A phenylalanine on a helix of the growth inhibitor PemK marks the target site, a largely hydrophobic surface that extends across neighbouring strands to another helix. The binder is a 64-residue minibinder that meets it with an N-terminal loop and two helices.

Target sequence: MYIPERGDIVRICLNPVVGNEIQGEQRPVLVISPKRFNQYGLILVCPITQGEASISRKGGFYVSLMGYGLDTLGGVVANQSGTLDWRNRAIKKVETAPIELVQEVQDIITAIVND

Starting design: QNFFDEFIKTPGEYVVFKYILKLLIANEDLSPETLKELAKIAREAAKKPPEETEKLLKELFKKQ

In silico complex, binder last:
């Protein structure tokens, strides 16, 4: 059974399954919290957006994925991070980002919270 | 502004988010029991006033 780990890029449904209802959209997110935390059902994540218009609107808190050797395109939107329960959201691992990227994103989130 | 249009919908959930972030920054080695209880408080945070959630979090970490 997959348990998310810090640095994983995953796809996840933003709308949890309710009854027999099917969720359509899976979105890419970067996992910030470590596996030892995540195993109990919560993760701290940041959304990843792909698109030029999104870059300009999010320019103050956007960390590009370019230059990190990743297959995933776009960037991390650090001011839209949050926690969610991953267990009922059809989580799927895509790849693992370098720790340098994770640390940069965490530093931005920390600055936002302490501001 | 809207940090988490998709993830955080209530002030109580934001309180949980800030506590979790501070724990990650501090790199504290929390017990499995503490982490399980944190997850329970987090699941209920949307249903409660933020001050109740903060009280529960403070009580949880007072035993640290």
């Amino acid at each position: 059974m997959y348990i998310p780990e810090r640095g994983d890029i995953v796809r996840i449904c933003l709308n949890p399954v309710v009854g027999n209802e099917i969720q359509g959209e899976q979105r890419p997110v970067l996992v910030i919290s470590p596996k030892r935390f995540n195993q109990y059902g919560l993760i701290l994540v940041c959304p990843i957006t792909q698109g030029e218009a999104s870059i300009s609107r999010k320019g103050g808190f956007y960390v590009s994925l370019m230059g990190y050797g990743l297959d995933t395109l776009g960037g991390v939107v650090a001011n839209q991070s949050g926690t969610l329960d991953w267990r009922n959201r059809a989580i799927k691992k895509v790849e693992t980002a370098p720790i340098e990227l994770v640390q940069e994103v965490q530093d931005i989130i920390t600055a936002i919270v302490n501001d | 502004q809207n940090f988490f249009d998709e993830f955080i919908k209530t002030p109580g959930e934001y309180v949980v988010f800030k506590y979790i972030l501070k724990l990650l920054i501090a790199n504290e080695d929390l017990s499995p029991e503490t982490l399980k209880e944190l997850a329970k408080i987090a699941r209920e945070a949307a249903k409660k006033p933020p001050e109740e959630t903060e009280k529960l979090l403070k009580e949880l970490f007072k035993k640290q």

Every structure, gain, loss and neutral result described here is computed, not measured. All mutations are in the binder, and each mutant is built on and compared with the best design so far.

## Mutant 1

F17L, K18R, P32L and L35R alter both binder helices. F17 rests on target L44, S81, G82 and I109, K18 on target V113, and L35 on target F37 and Y40, while P32 grazes target Y40. The mutant is far inferior by the score and cannot be placed reliably. Shrinking an aromatic residue or putting a charge against target F37 may contribute, but neither is tested alone.

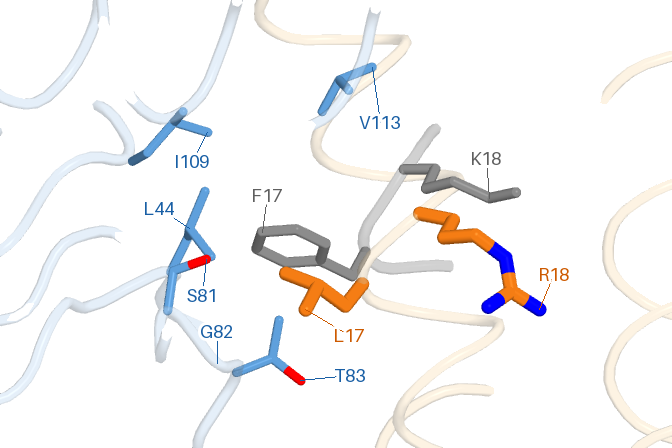
F17L and K18R, with old side chains gray, new ones orange, and target residues including L44, S81 and V113 blue. Here and below, any dashes link polar atoms that lie close in one sampled model; only those that persist from model to model count as bonds in the text.

## Mutant 2

F4A removes a loop ring that lies against target Q80 and S81. The score is essentially unchanged, and the starting design stays. Alanine makes no lasting contact, suggesting that the ring adds little here.

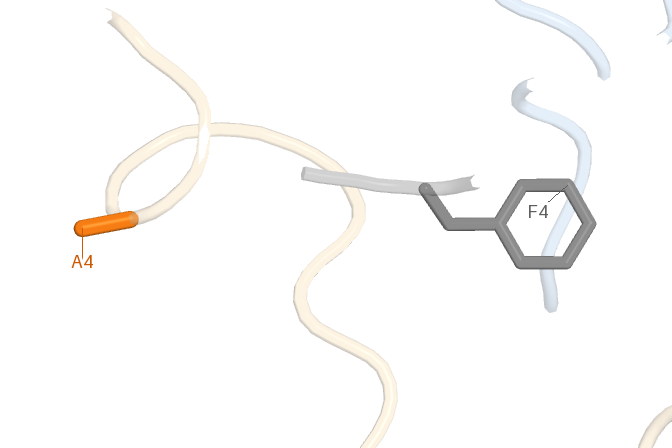
F4A, with the old binder laid onto the new pose and no target residue near enough to draw.

## Mutant 3

L21V shortens a first-helix residue that touches target L44, I109 and V113. This mutant is superior by the score and is carried forward. Valine keeps target I109 and V113, while binder L24 gains target F37 and a hydrogen bond from its backbone to target R6. Although some other contacts disappear, the smaller side chain may let the helix settle more favorably.

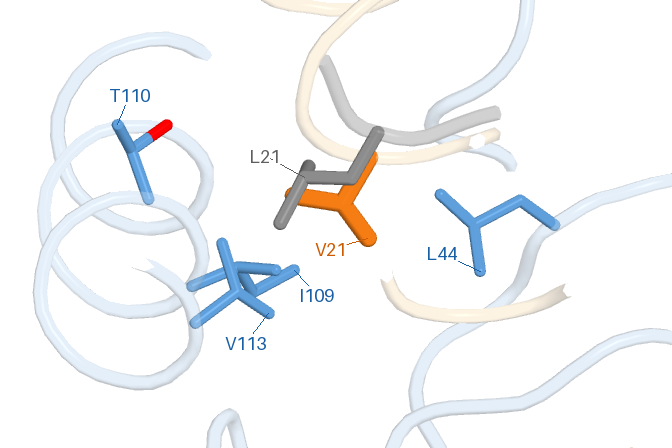
L21V among target L44, I109, T110 and V113.

## Mutant 4

A39W enlarges a second-helix alanine that sits against target F37. By the score, the result is inferior. Tryptophan meets target L42 instead, and binder L24 loses target F37 and R6. The bulky ring probably disturbs the close fit around target F37.

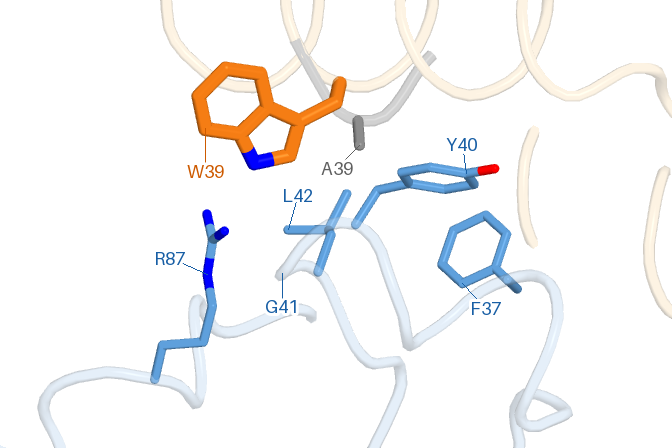
A39W near target F37, Y40 and L42.

## Mutant 5

This mutant combines K22T, L24I, L30F and K36L. Beforehand, K22 touches target V113, L24 target R6, P34 and F37, and K36 target Y40, while L30 skims target R36. It scores about level and is not kept. In a shifted pose, binder I24 covers target S33, P34 and F37, and binder L36 retains target Y40; the other two make no stable contact. Preserved hydrophobic packing may explain the tolerance.

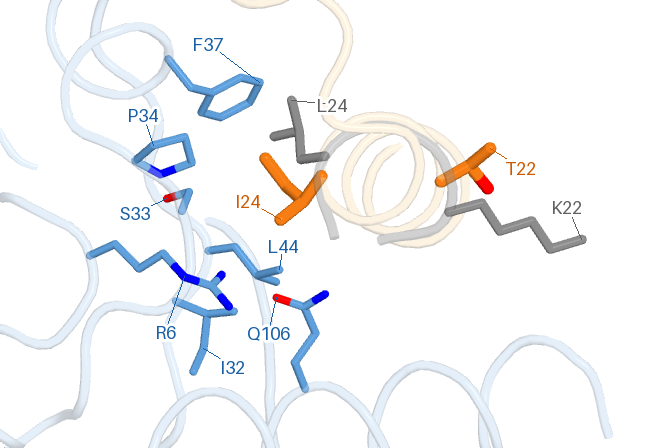
L24I and K22T, with target residues including S33, P34 and F37.

## Mutant 6

D5G, I20Q, I25L and N27D come together. First-helix I20 lies on target F37 and L44. In the loops, I25 meets target I32 and Q106, N27 brushes target R36, and D5 has no regular partner. The combination proves inferior by the score. The pose moves: binder Q20 hydrogen-bonds to target T83, L25 reaches target T110, and D27 forms a salt bridge with target R36. These gains may not repay the cost of placing a polar amide against hydrophobic residues.

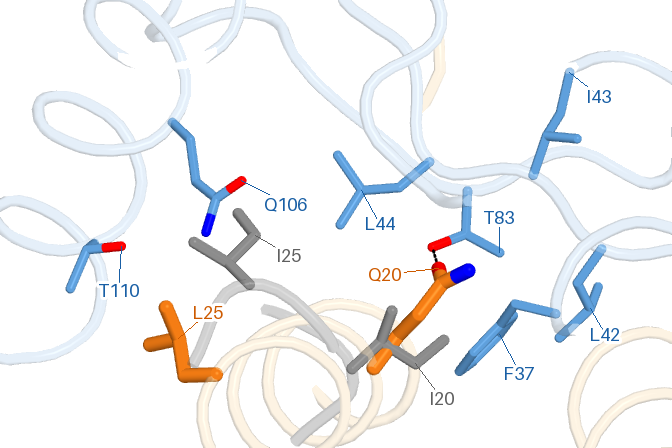
I20Q and I25L, with target F37, L44, T83 and T110.

## Mutant 7

D5F replaces a loop aspartate that has no persistent target contact. The score hardly moves, and the mutation is dropped. Phenylalanine finds no partner either, so its added hydrophobic surface apparently goes unused.

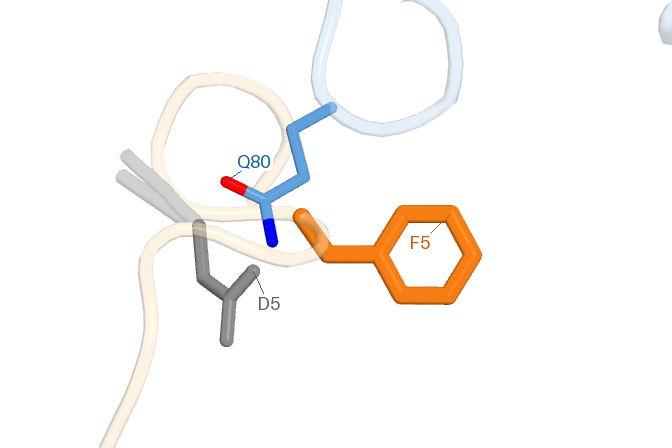
D5F near target Q80.

## Mutant 8

L24H changes the first-helix leucine that covers target P34 and F37 and hydrogen-bonds through its backbone to target R6. Histidine is inferior by the score. It touches target S33 and P34 but loses F37. Since isoleucine keeps that contact and is tolerated in mutant 5, the position seems to prefer an aliphatic side chain.

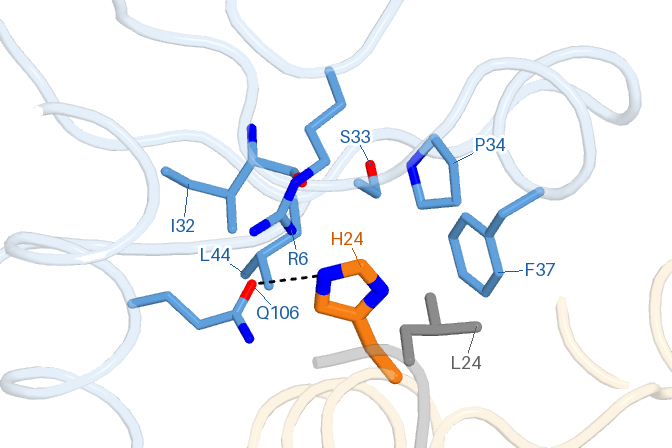
L24H beside target R6, S33, P34 and F37.

## Mutant 9

L30D puts a charge on a loop position in marginal contact with target R36. The two designs are comparable by the score, and leucine stays. Aspartate forms no stable salt bridge, suggesting that a nearby opposite charge is not enough.

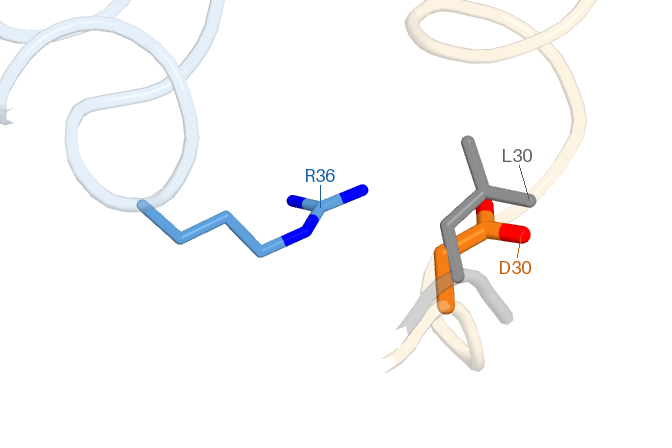
L30D near target R36.

## Mutant 10

F4I in the loop accompanies K36I, L38I and R43V in the second helix. F4 now touches target P47, K36 target Y40, and L38 target F37; R43 bonds to the backbone of target Y40 and pairs with target D85. The score rates this mutant inferior. Binder I4 and I36 keep their partners, but I38 only grazes target L42, and V43 target D85. Losing the salt bridge and the leucine's packing is a plausible cause.

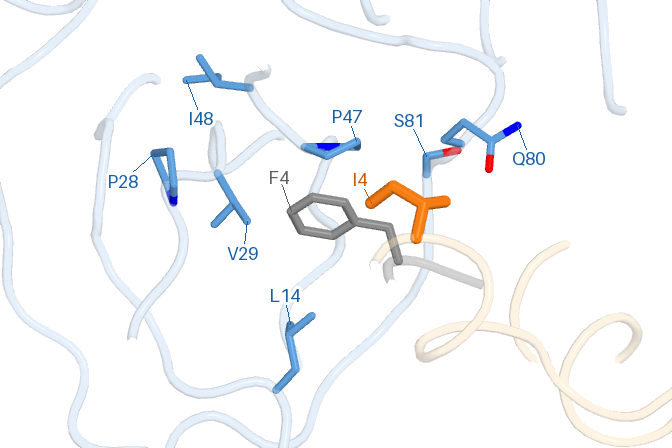
F4I, with target residues including P47 and Q80.

## Mutant 11

F4E and L38H replace side chains that rest on target P47 and F37, respectively. The pair is inferior by a wide margin in the score. No dependable pose emerges, so new contacts cannot be assigned. Polar groups probably suit these hydrophobic surfaces poorly, though the two effects cannot be separated.

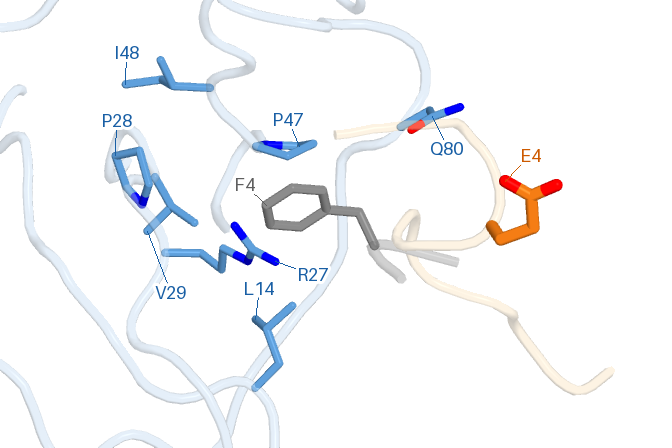
F4E laid onto the earlier design's pose, near target L14, P47 and Q80.

## Mutant 12

F7H is paired with K22Y. Loop residue F7 nestles among target L14, V45, P47, G82 and L84, and K22 leans on target V113. The outcome is neutral by the score, and neither is retained. Binder H7 keeps only target L84, and Y22 has no consistent partner. The contacts do not explain why so much lost packing costs so little.

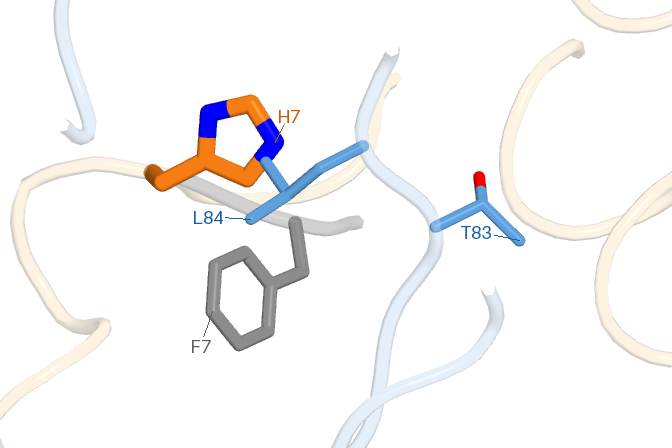
F7H near target T83 and L84, with the old binder laid onto the new pose.

## Mutant 13

K22R and I25L lie around the end of the first helix, where K22 meets target V113 and I25 meets target I32 and Q106. Superior by the score, this mutant becomes the best design so far. Binder L25 moves to target T110, R22 lightly touches target V113 and N114, and F17 gains target I109. Repacking along this target helix may be responsible, but neither mutation can be credited alone.

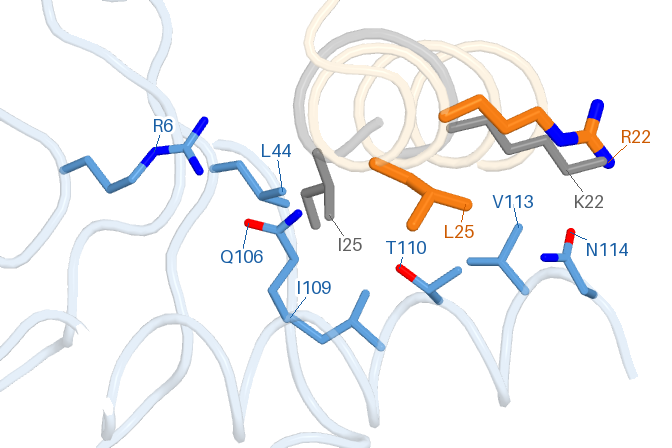
I25L and K22R, with target Q106, T110, V113 and N114.

## Mutant 14

I20M substitutes a flexible chain for the branched one on target F37 and L44. It comes out inferior by the score. Methionine keeps target F37 but trades L44 for T83. Together with the glutamine in mutant 6, this suggests that compact, branched isoleucine fits better than longer side chains.

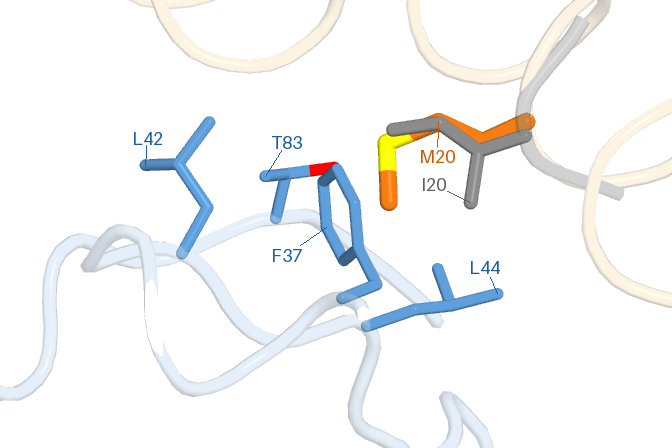
I20M among target F37, L42, L44 and T83.

## Mutant 15

The mutations are D5Y, F17E, L23Y and N27D. Of the old residues, only F17 holds steady contacts, with target L44, S81, G82, I109 and V113. The score finds the mutant superior, and all four are carried forward. Binder E17 stays against target L44 and hydrogen-bonds to target S81, while Y5 lies on target L14 and R27, which binder F3 gives up. Binder Y23 and D27 remain unengaged. The new hydrogen bond and rearranged loop are plausible contributors, though neither is isolated.

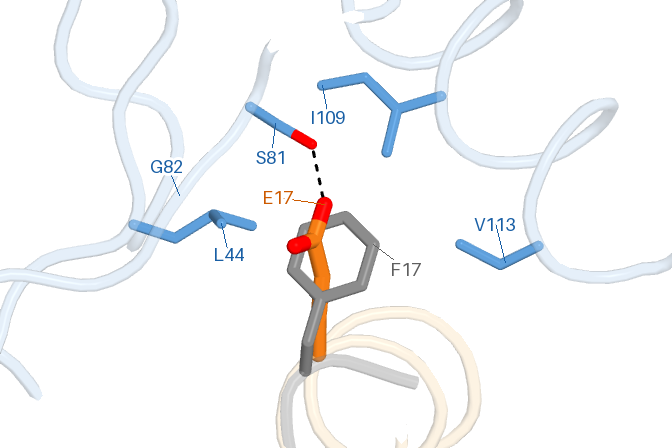
F17E, with target L44, S81, G82, I109 and V113.

## Mutant 16

F7S, E17N, P32Y and K36M span the interface. F7 contacts target L14, V45, P47, S81 and G82, and E17 target L44 and S81; K36 and, faintly, P32 touch target Y40. This set is inferior by the score. As the pose shifts, binder S7 disengages and N17 keeps only the bond to target S81. Binder Y32 meets target R36 and Y40, and M36 retains target Y40. Lost packing at binder positions 7 and 17 may outweigh the gains.

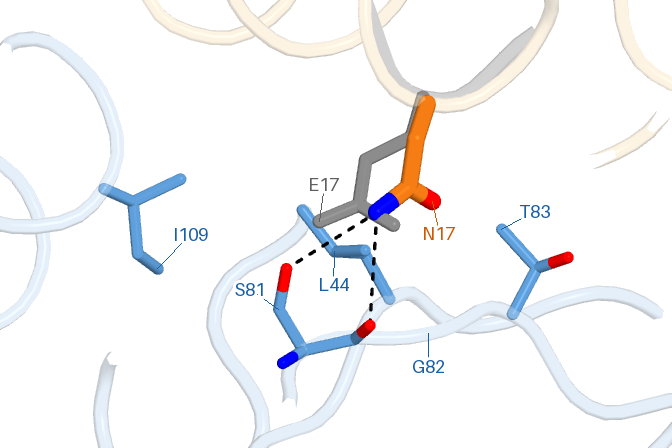
E17N near target L44, S81 and G82.

## The resulting design

Mutant 15 is the best overall and is far superior to the start by the score, with a confidently predicted interface. It carries D5Y, F17E, L21V, K22R, L23Y, I25L and N27D.

Final sequence: QNFFYEFIKTPGEYVVEKYIVRYLLADEDLSPETLKELAKIAREAAKKPPEETEKLLKELFKKQ

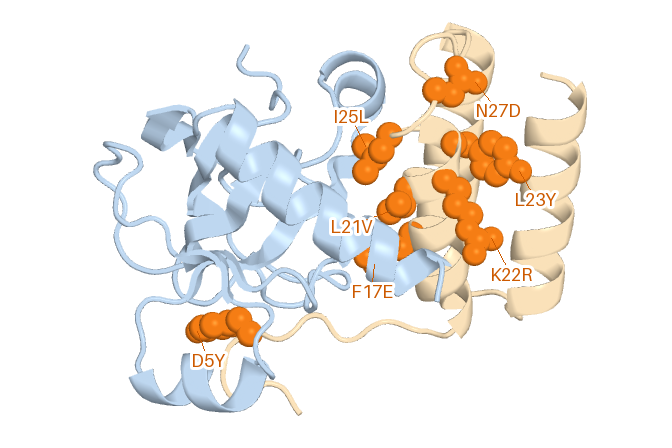
The final complex, with the target pale blue, the binder pale orange, and side chains that differ from the start as orange spheres.

## What PemK wants from a binder

The predictions favor a close hydrophobic fit around target F37, supplied by binder I20, L24, L35, L38 and A39. Single mutations give the clearest preferences: isoleucine over methionine at 20, leucine over histidine at 24, and alanine over tryptophan at 39. Facing target V113, valine is preferred to leucine at binder position 21.

Grouped mutations give less direct support to binder L25 against target I32 and Q106, and to polar links from binder E17 to target S81, R22 to target N114, and R43 to target D85. In the binder loop, aromatic Y5 and F7 cover target L14, although histidine at 7 is tolerated in one combination.

For predicted binding, the changes to avoid are extra bulk or polar side chains around target F37. Hydrophobic or charged residues that find no partner bring no computed benefit on their own.